Biochemist: Which surface does this nanobody cover on PH0883, the SufBD family iron-sulfur cluster assembly protein from Pyrococcus horikoshii?

The target sequence is: MLLNGEDGSMTIKINHVKEYEALVEIYKKEGLDTSLFGNRIAAIIISGDKIIGLNSVPGVKIRGEEVENGVKADIEIADNVKLPFPIHLCTGYLRSEGYQKVIFNIKIGKNSIVKFTSHCIFPYAKDFSHEALTSIKVGENSWVSYEDEHIHGEGVRMISKTEIELNKNARYTGKFSLTKHRAKELKLEMIANLGERSVLELESKVKAVKDDSVEVREVAYLKGAYSRANLKSTVIAFDEARANVVNEAYGFGDYAKGHVECHEIVKGNADVQTVPLLRVKNDKAELTHEASIGRINEAQLMQLMAKGLTDEEATELIIRGLLGEY

The starting nanobody is: EVQLVESGGGLVQPGGSLTLSCAASGFTFSKYVLGWYRQAPGKKRELVAGITMGGTTVYMDSVEGRFTISRDNAKNSVYLQMNSLRAEDTAVYYCAAKIYYRPNWDYWGQGTLVTVSS

Predicted starting complex, target first:
Amino acid sequence: MLLNGEDGSMTIKINHVKEYEALVEIYKKEGLDTSLFGNRIAAIIISGDKIIGLNSVPGVKIRGEEVENGVKADIEIADNVKLPFPIHLCTGYLRSEGYQKVIFNIKIGKNSIVKFTSHCIFPYAKDFSHEALTSIKVGENSWVSYEDEHIHGEGVRMISKTEIELNKNARYTGKFSLTKHRAKELKLEMIANLGERSVLELESKVKAVKDDSVEVREVAYLKGAYSRANLKSTVIAFDEARANVVNEAYGFGDYAKGHVECHEIVKGNADVQTVPLLRVKNDKAELTHEASIGRINEAQLMQLMAKGLTDEEATELIIRGLLGEY
Amino acid sequence: EVQLVESGGGLVQPGGSLTLSCAASGFTFSKYVLGWYRQAPGKKRELVAGITMGGTTVYMDSVEGRFTISRDNAKNSVYLQMNSLRAEDTAVYYCAAKIYYRPNWDYWGQGTLVTVSS
């Protein structure tokens, strides 16, 4: 039970208790962390175009506005804030059809360390469009971690655009994952501007199956001296899926250093295209690229199946081998 | 209509041999991976042998060296030569075909019974 109390308890609007509880049950079913609904967690919980849960904690202010077809939220972290628990961003849509737009404006002050855990929860979607616009500004000497894992039904069309601004000595680590549920149509764009001595690490992992269409664009502008970026994209594509991945790095600052990694695993007739765009604009900047493309071998797959694995188990084992994962 | 029809099953003594055949129709045979599964009463269905489009063969551990899978694309047929048969080989044997990258076998035969007993 969640109450609006003096100890930072989650505020639930009375009209939405059932939707809130439904989201918690989906987290349980999918193995997501239900402690994120705890009373010491700064959070915004969205379902459709309604804010159904909202909690601020010392050092973190969350303000939300319900707008046509969605929610607009401002999240501010003060200077000198080091949070022991993540900030929880839950974006739910529990109907089978419709449209949702979410706008997050996130500003982190100086000398702060914070983690965001974000989930988009669309388990029943059959014909649903989701648009997300996120702006993240990281103050000097601050370290931000942002992990994003999605639960989708079979018919989601998603467009997500994120802009990241890193001030001097700021660090940002971002992870996006959509591998256990249907991508269907996904357009993901992340654009980052790196100040002096700032560090960016972005990792995206997407699995495309059937007739899915996936577009990923990750861009790092290494503007500051000694700025560093690592962009890693992993795409697993089966059946007749299509994926287009563009990773861009632009080296402007003295001693800027960028690395782009693209890993693709293909099974069947899927079509995956990756394009690295590396532009060195400064004699003292260094940009590098690594790519790997693996196809699942039919004989190897069958050999594992003859040892008792299902096709899915054998496929997963081969994927782990190709990615160097155990 | 797609059909996979097994033949060649029967009763055989331990140490004996049988050749199973599976005739296919209704699909482009050469574009499919073929396999023989077996299922004994109360047991899970298990892949005994498989053969890729290019002719590479695979076998479960307990039959390797005793069984040989082969295919004839001109006759749309896949075969399982079973030698040195044992009582534990008693099962219904099924022919199956799949496009290699799909998780499920697309087509299954009706099965042919192999009984190995004295």
């Amino acid at each position: 039970m969640l109450l609006n109390g003096e100890d930072g308890s989650m505020t639930i609007k009375i009209n939405h208790v059932k939707e809130y509880e439904a989201l918690v049950e989906i987290y349980k079913k999918e193995g997501l962390d239900t402690s994120l609904f705890g009373n010491r967690i700064a959070a915004i919980i969205i379902s459709g175009d309604k804010i159904i849960g909202l909690n601020s904690v010392p050092g973190v202010k969350i303000r939300g506005e319900e707008v046509e077809n969605g929610v607009k939220a401002d999240i501010e972290i003060a200077d000198n804030v080091k949070l022991p628990f993540p900030i929880h961003l839950c974006t739910g849509y529990l109907r089978s059809e419709g449209y949702q737009k979410v706008i997050f404006n996130i500003k982190i002050g100086k000398n702060s360390i914070v983690k965001f855990t974000s989930h988009c929860i669309f388990p029943y979607a059959k014909d649903f469009s989701h648009e997300a616009l996120t702006s993240i500004k990281v103050g000097e000497n601050s370290w931000v971690s942002y992990e994003d894992e999605h639960i989708h039904g079979e018919g989601v069309r998603m467009i997500s655009k994120t802009e990241i601004e890193l001030n001097k000595n700021a660090r940002y680590t971002g992870k996006f994952s959509l591998t256990k549920h249907r991508a269907k149509e996904l357009k993901l764009e992340m654009i980052a501007n790196l100040g002096e001595r700032s560090v960016l690490e972005l990792e995206s992992k997407v699995k495309a199956v059937k007739d899915d269409s996936v577009e990923v664009r990750e861009v790092a502008y290494l503007k500051g001296a000694y700025s560093r970026a690592n962009l890693k994209s992993t795409v697993i594509a089966f059946d007749e899926a299509r994926a287009n991945v563009v990773n861009e790095a632009y080296g402007f600052g003295d001693y800027a250093k960028g690395h782009v990694e693209c890993h693709e695993i293909v099974k069947g007739n899927a079509d995956v295209q990756t394009v690295p765009l590396l532009r060195v604009k400064n004699d003292k900047a260094e940009l590098t690229h690594e790519a790997s493309i693996g196809r699942i071998n039919e004989a190897q797959l069958m050999q594992l199946m003859a040892k008792g694995l299902t096709d899915e188990e054998a496929t997963e084992l081969i994927i782990r081998g190709l990615l160097g994962e155990y | 209509e797609v059909q996979l029809v097994e033949s060649g099953g029967g009763l055989v003594q331990p140490g004996g041999s049988l050749t199973l055949s599976c005739a296919a129709s209704g699909f482009t045979f050469s574009k499919y991976v073929l396999g023989w599964y077996r299922q004994a009463p109360g047991k899970k269905r298990e892949l005994v042998a498989g053969i890729t489009m290019g002719g590479t063969t695979v076998y479960m551990d307990s039959v390797e060296g005793r069984f040989t899978i082969s295919r004839d694309n001109a006759k749309n047929s896949v075969y399982l030569q079973m030698n040195s048969l044992r009582a534990e080989d008693t099962a219904v044997y099924y022919c199956a075909a799949k496009i290699y990258y799909r998780p499920n076998w697309d087509y299954w035969g009706q099965g042919t019974l192999v009984t190995v007993s004295s």

Structural biologist: It covers a helical stretch near the C-terminus, roughly Glu298 to Glu312, and neighbouring loops around Asp239 and Gly268. All the structures and binding outcomes we discuss are computed, and none is a measurement.

Biochemist: Call the best design at each point the baseline. True or false: changing binder Val33 to Arg impairs recognition of the target.

Structural biologist: True, predicted recognition is far worse. Val33, in CDR1, rests against the target's Met302. A long, charged arginine probably fits poorly there, though the variant has no reliable pose to inspect.

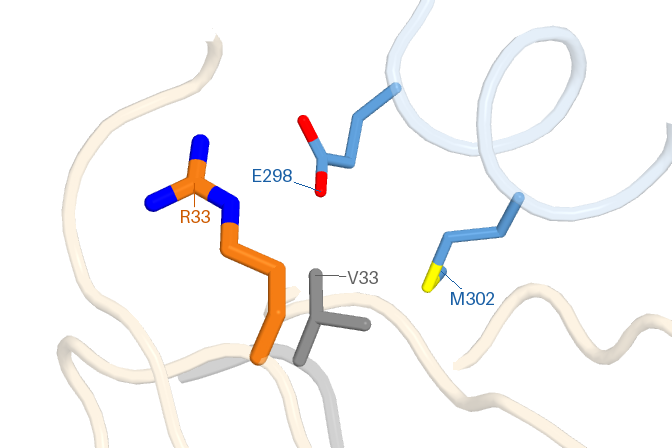
Val33 to Arg, with the old side chain gray, the new one orange, and target Glu298 and Met302 blue. Here and below, any dashes link polar atoms that lie close in one sampled model; the text goes by what most predictions agree on, which may be fewer bonds.

Biochemist: Imagine a variant differing from the baseline only by Trp105 to Met. How does its affinity compare?

Structural biologist: Expected affinity is much lower. This CDR3 tryptophan lies against target Met302 and Met305, and with methionine the binder cannot be placed confidently. A thin, flexible chain presumably cannot cover them as the broad ring does.

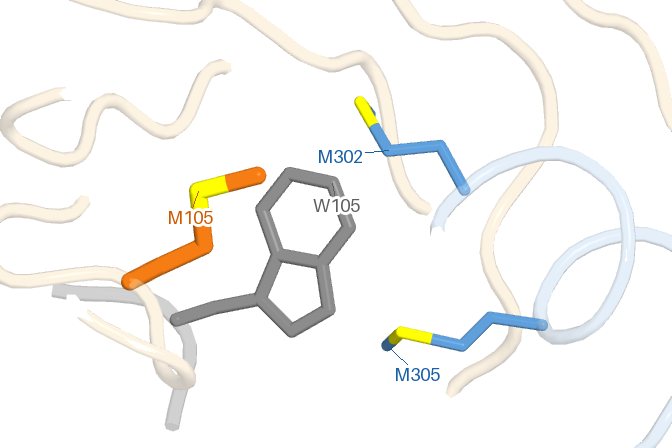
Trp105 to Met, beside target Met302 and Met305.

Biochemist: In which direction does Val33 to Thr push binding?

Structural biologist: Upward, in the prediction, so this becomes the baseline. Threonine is about valine's size and keeps the contact with target Met302, while its hydroxyl hydrogen-bonds to Glu298. The backbone of binder Met53 also gains a bond to that glutamate. These gains apparently outweigh binder Tyr100 losing its bond to target Gly268, and binder Tyr101 its contacts with Asp239 and Glu240.

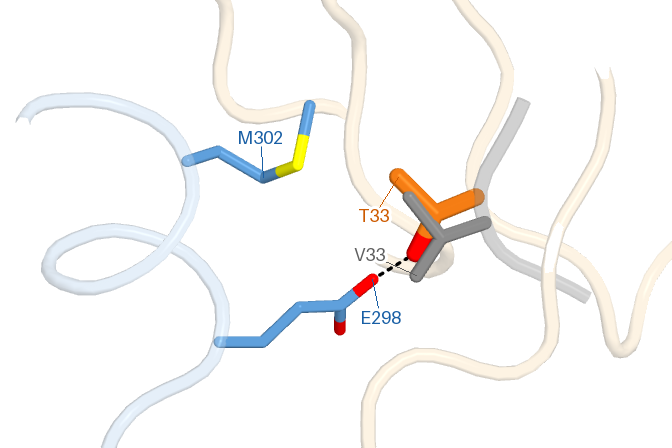
Val33 to Thr, beside target Glu298 and Met302.

Biochemist: What do you predict for complex formation with Met53 to Lys?

Structural biologist: It is predicted to be about unaffected, and Met53 stays. Either residue at this CDR2 position bonds to target Glu298 through its backbone, and lysine adds no salt bridge. Other shifts seem to cancel: binder Tyr100 gains bonds to the target backbone, for instance, while binder Thr52 loses contact with Ala299.

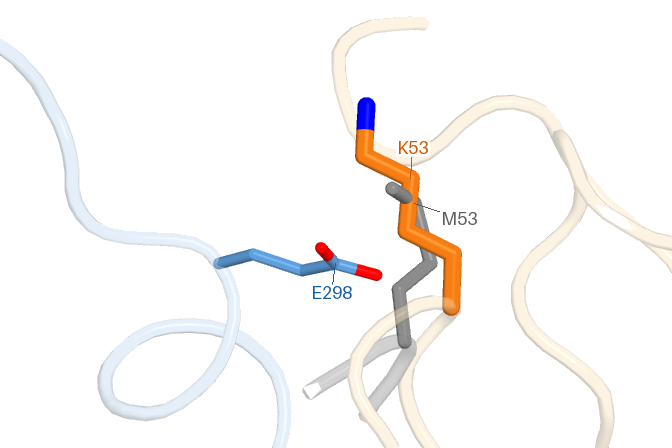
Met53 to Lys, beside target Glu298.

Biochemist: How does Thr52 to Gln look for binding?

Structural biologist: Poor; modelled binding deteriorates sharply. Thr52, in CDR2, sits against target Glu298 and Ala299. Glutamine may be too long for such a close approach to the helix, but there is no dependable structure to confirm that.

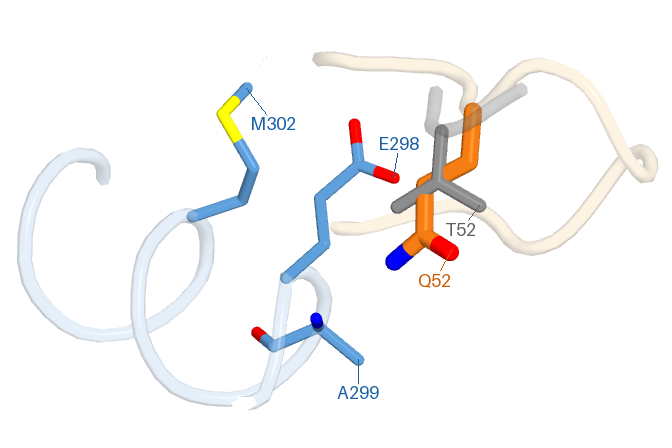
Thr52 to Gln, with target Glu298, Ala299 and Met302.

Biochemist: True or false: Met53 to His impairs recognition.

Structural biologist: True, and the predicted loss is large. The baseline's backbone bond to target Glu298 needs no particular side chain, so the contacts don't explain this. The ring may be awkward to accommodate, but the variant's placement is uncertain.

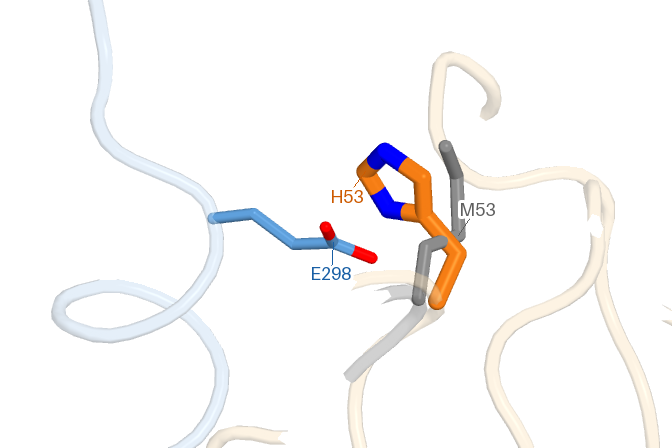
Met53 to His, with target Glu298 and the old binder laid onto the new pose.

Biochemist: Suppose the only difference from the baseline is Met53 to Arg. How does affinity compare?

Structural biologist: Computed affinity is higher, and Arg53 joins Thr33 in the baseline. Arginine keeps the backbone bond to target Glu298, lies against that residue and forms a salt bridge with it. Since lysine brings no gain, I infer that arginine's reach and forked tip matter beyond charge alone. Binder Tyr101 also regains target Asp239 and Glu240, and binder Pro103 meets Glu312.

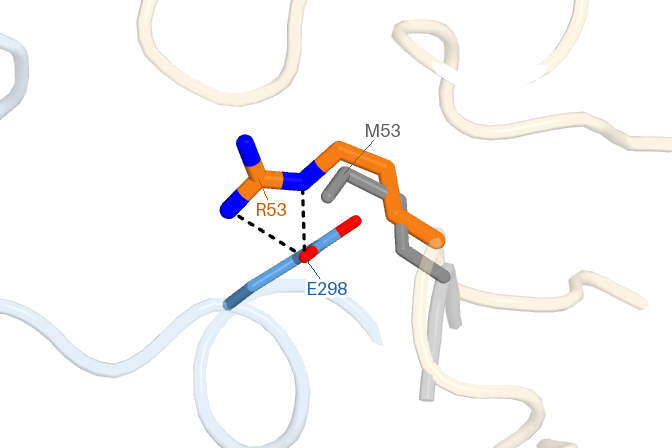
Met53 to Arg, beside target Glu298.

Biochemist: Which way does Tyr100 to Phe move binding?

Structural biologist: Slightly downward, as modelled, so the baseline stands. The CDR3 ring still touches target Glu298, but without the hydroxyl it lacks the bond to Gly268's backbone that tyrosine makes in this comparison. Next door, binder Tyr101 gains contact with target Asn269 but loses Asp239 and its bonds to Glu240 and Lys267. Either change could account for the small cost.

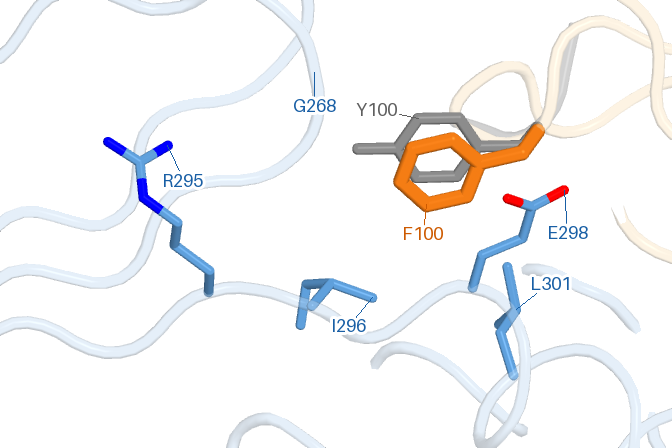
Tyr100 to Phe, with target Gly268, Arg295, Ile296, Glu298 and Leu301.

Biochemist: What is the forecast for complex formation with Thr33 to Tyr?

Structural biologist: It is predicted to be strongly disfavoured, with no convincing bound arrangement. Threonine both touches target Met302 and bonds to Glu298. Tyrosine has a hydroxyl too, but on the end of a ring that is probably too bulky here.

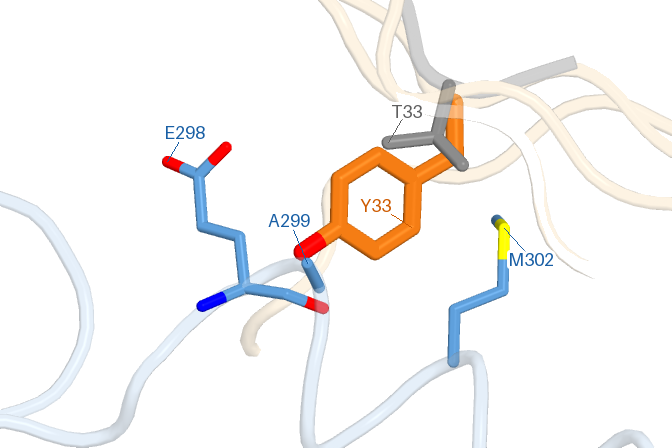
Thr33 to Tyr, with target Glu298, Ala299 and Met302.

Biochemist: How does binding look with Arg102 to Asp?

Structural biologist: Much poorer in the prediction. Arg102, in CDR3, only grazes target Asp311, so direct contact hardly explains the drop, and the variant's pose is unreliable. One possibility is that a negative charge is unwelcome near the target's acidic Asp311 and Glu312.

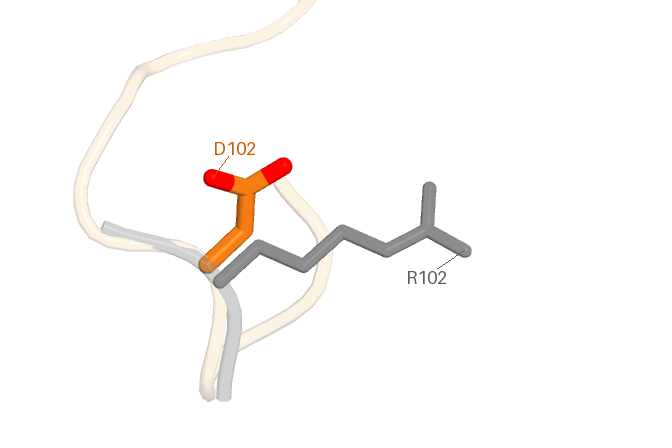
Arg102 to Asp, with no target residue close enough to be drawn.

Biochemist: True or false: Tyr100 to Trp impairs recognition.

Structural biologist: False; predicted recognition improves, and Trp100 enters the baseline. It gives up the hydrogen bond to target Gly268, but its larger ring system spreads across Lys267, Gly268, Ile296 and Leu301 as well as Glu298. That wider packing, spanning loops and helix, likely more than repays the lost bond. Binder Tyr101 also gains a hydrogen bond to target Asn269.

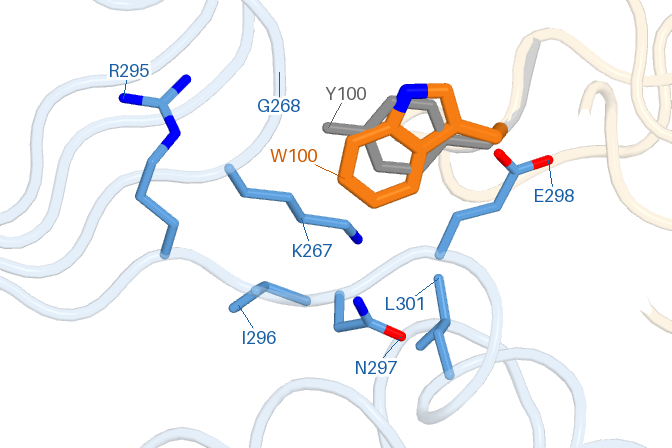
Tyr100 to Trp, with target residues including Lys267, Gly268, Ile296, Glu298 and Leu301.

Biochemist: Picture that baseline with just Tyr59 to Arg. Where does its affinity fall by comparison?

Structural biologist: Expected affinity is roughly unchanged, and the replacement isn't kept. Either side chain at this CDR2 position merely brushes target Ala306, so there seems little to gain or lose. Binder Trp100 picks up a contact with target Asn297, while binder Tyr101 drops its bond to Asn269.

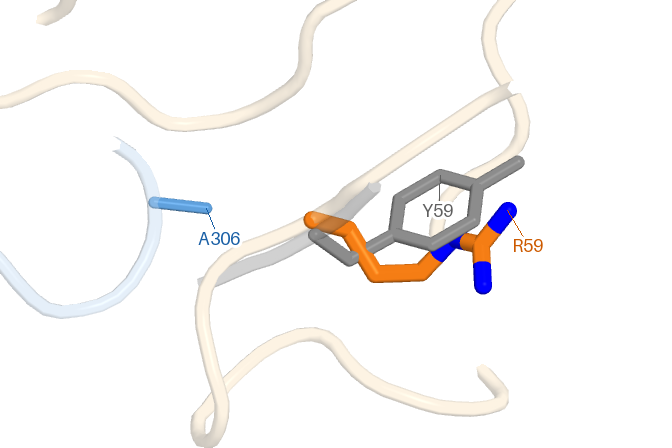
Tyr59 to Arg, near target Ala306.

Biochemist: In which direction does Trp100 to Leu take binding?

Structural biologist: Steeply downward, by the prediction. No trustworthy complex emerges, and leucine probably cannot span the surface from target Lys267 to Leu301 as tryptophan does. Given that phenylalanine is only slightly behind tyrosine, this position seems to need an aromatic face as well as hydrophobicity.

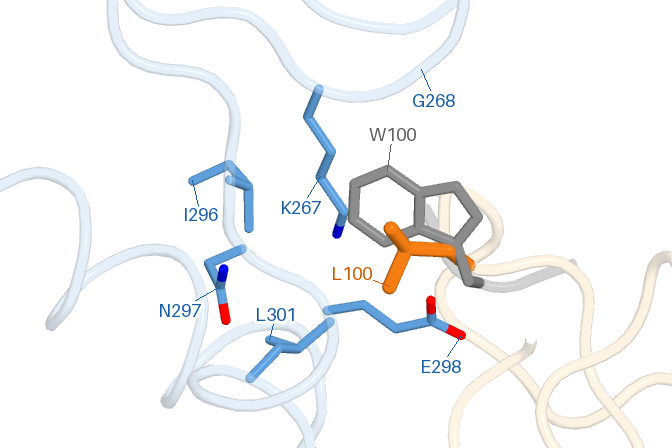
Trp100 to Leu, with target residues including Lys267, Gly268, Ile296, Glu298 and Leu301.

Biochemist: What do you expect Thr33 to Arg to do to complex formation?

Structural biologist: It is predicted to be heavily disfavoured. As when arginine replaces valine here, the binder finds no well-defined position. Threonine's fit against target Met302 and Glu298 apparently leaves no room for a long side chain, even one whose charge complements the glutamate.

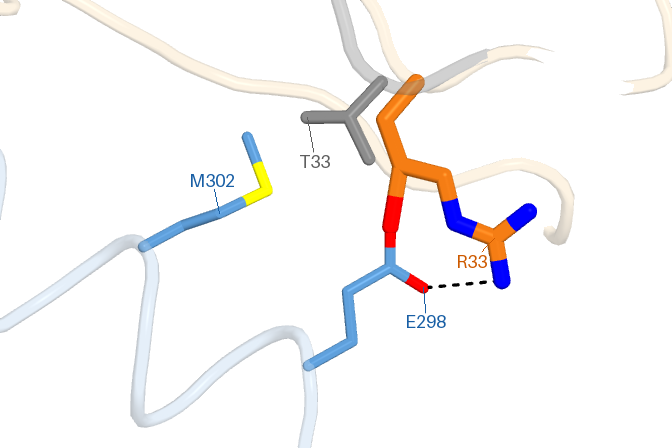
Thr33 to Arg, beside target Glu298 and Met302.

Biochemist: Which design comes out best overall?

Structural biologist: The one carrying Val33 to Thr, Met53 to Arg and Tyr100 to Trp. Its predicted binding is far better than the starting nanobody's, with moderate confidence in the modelled interface.

Its sequence is: EVQLVESGGGLVQPGGSLTLSCAASGFTFSKYTLGWYRQAPGKKRELVAGITRGGTTVYMDSVEGRFTISRDNAKNSVYLQMNSLRAEDTAVYYCAAKIWYRPNWDYWGQGTLVTVSS

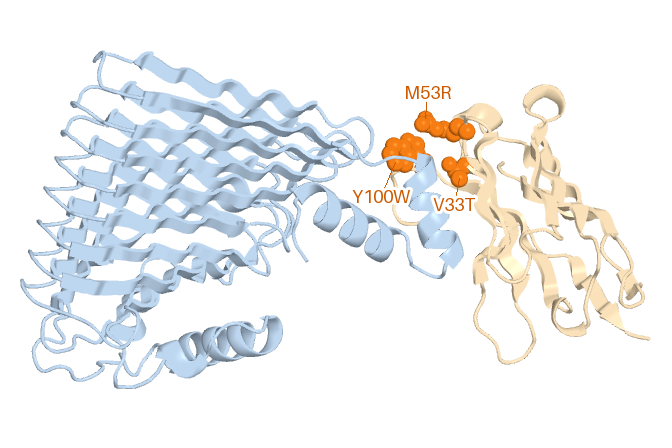
The whole final complex, with the target pale blue, the binder pale orange, and side chains that differ from the start as orange spheres.

Biochemist: So what does this target want from a binder?

Structural biologist: The predictions favour surrounding target Glu298 with a compact hydrogen-bonding threonine at binder position 33, an arginine at 53 and a broad aromatic at 100, preferably tryptophan. They also favour keeping the small Thr52 against the helix and Trp105 over target Met302 and Met305.

In the model, binder Tyr101 holds the target's loops, while binder Leu47, Thr56 and Val58 line the helix. Binder Asp61 and Lys98 form salt bridges with target Lys307 and Asp311, respectively. No variant tests those positions.

The replacements to avoid, on these predictions, are bulky residues at 33, glutamine at 52, histidine at 53, aspartate at 102, and smaller nonaromatic side chains at 100 or 105.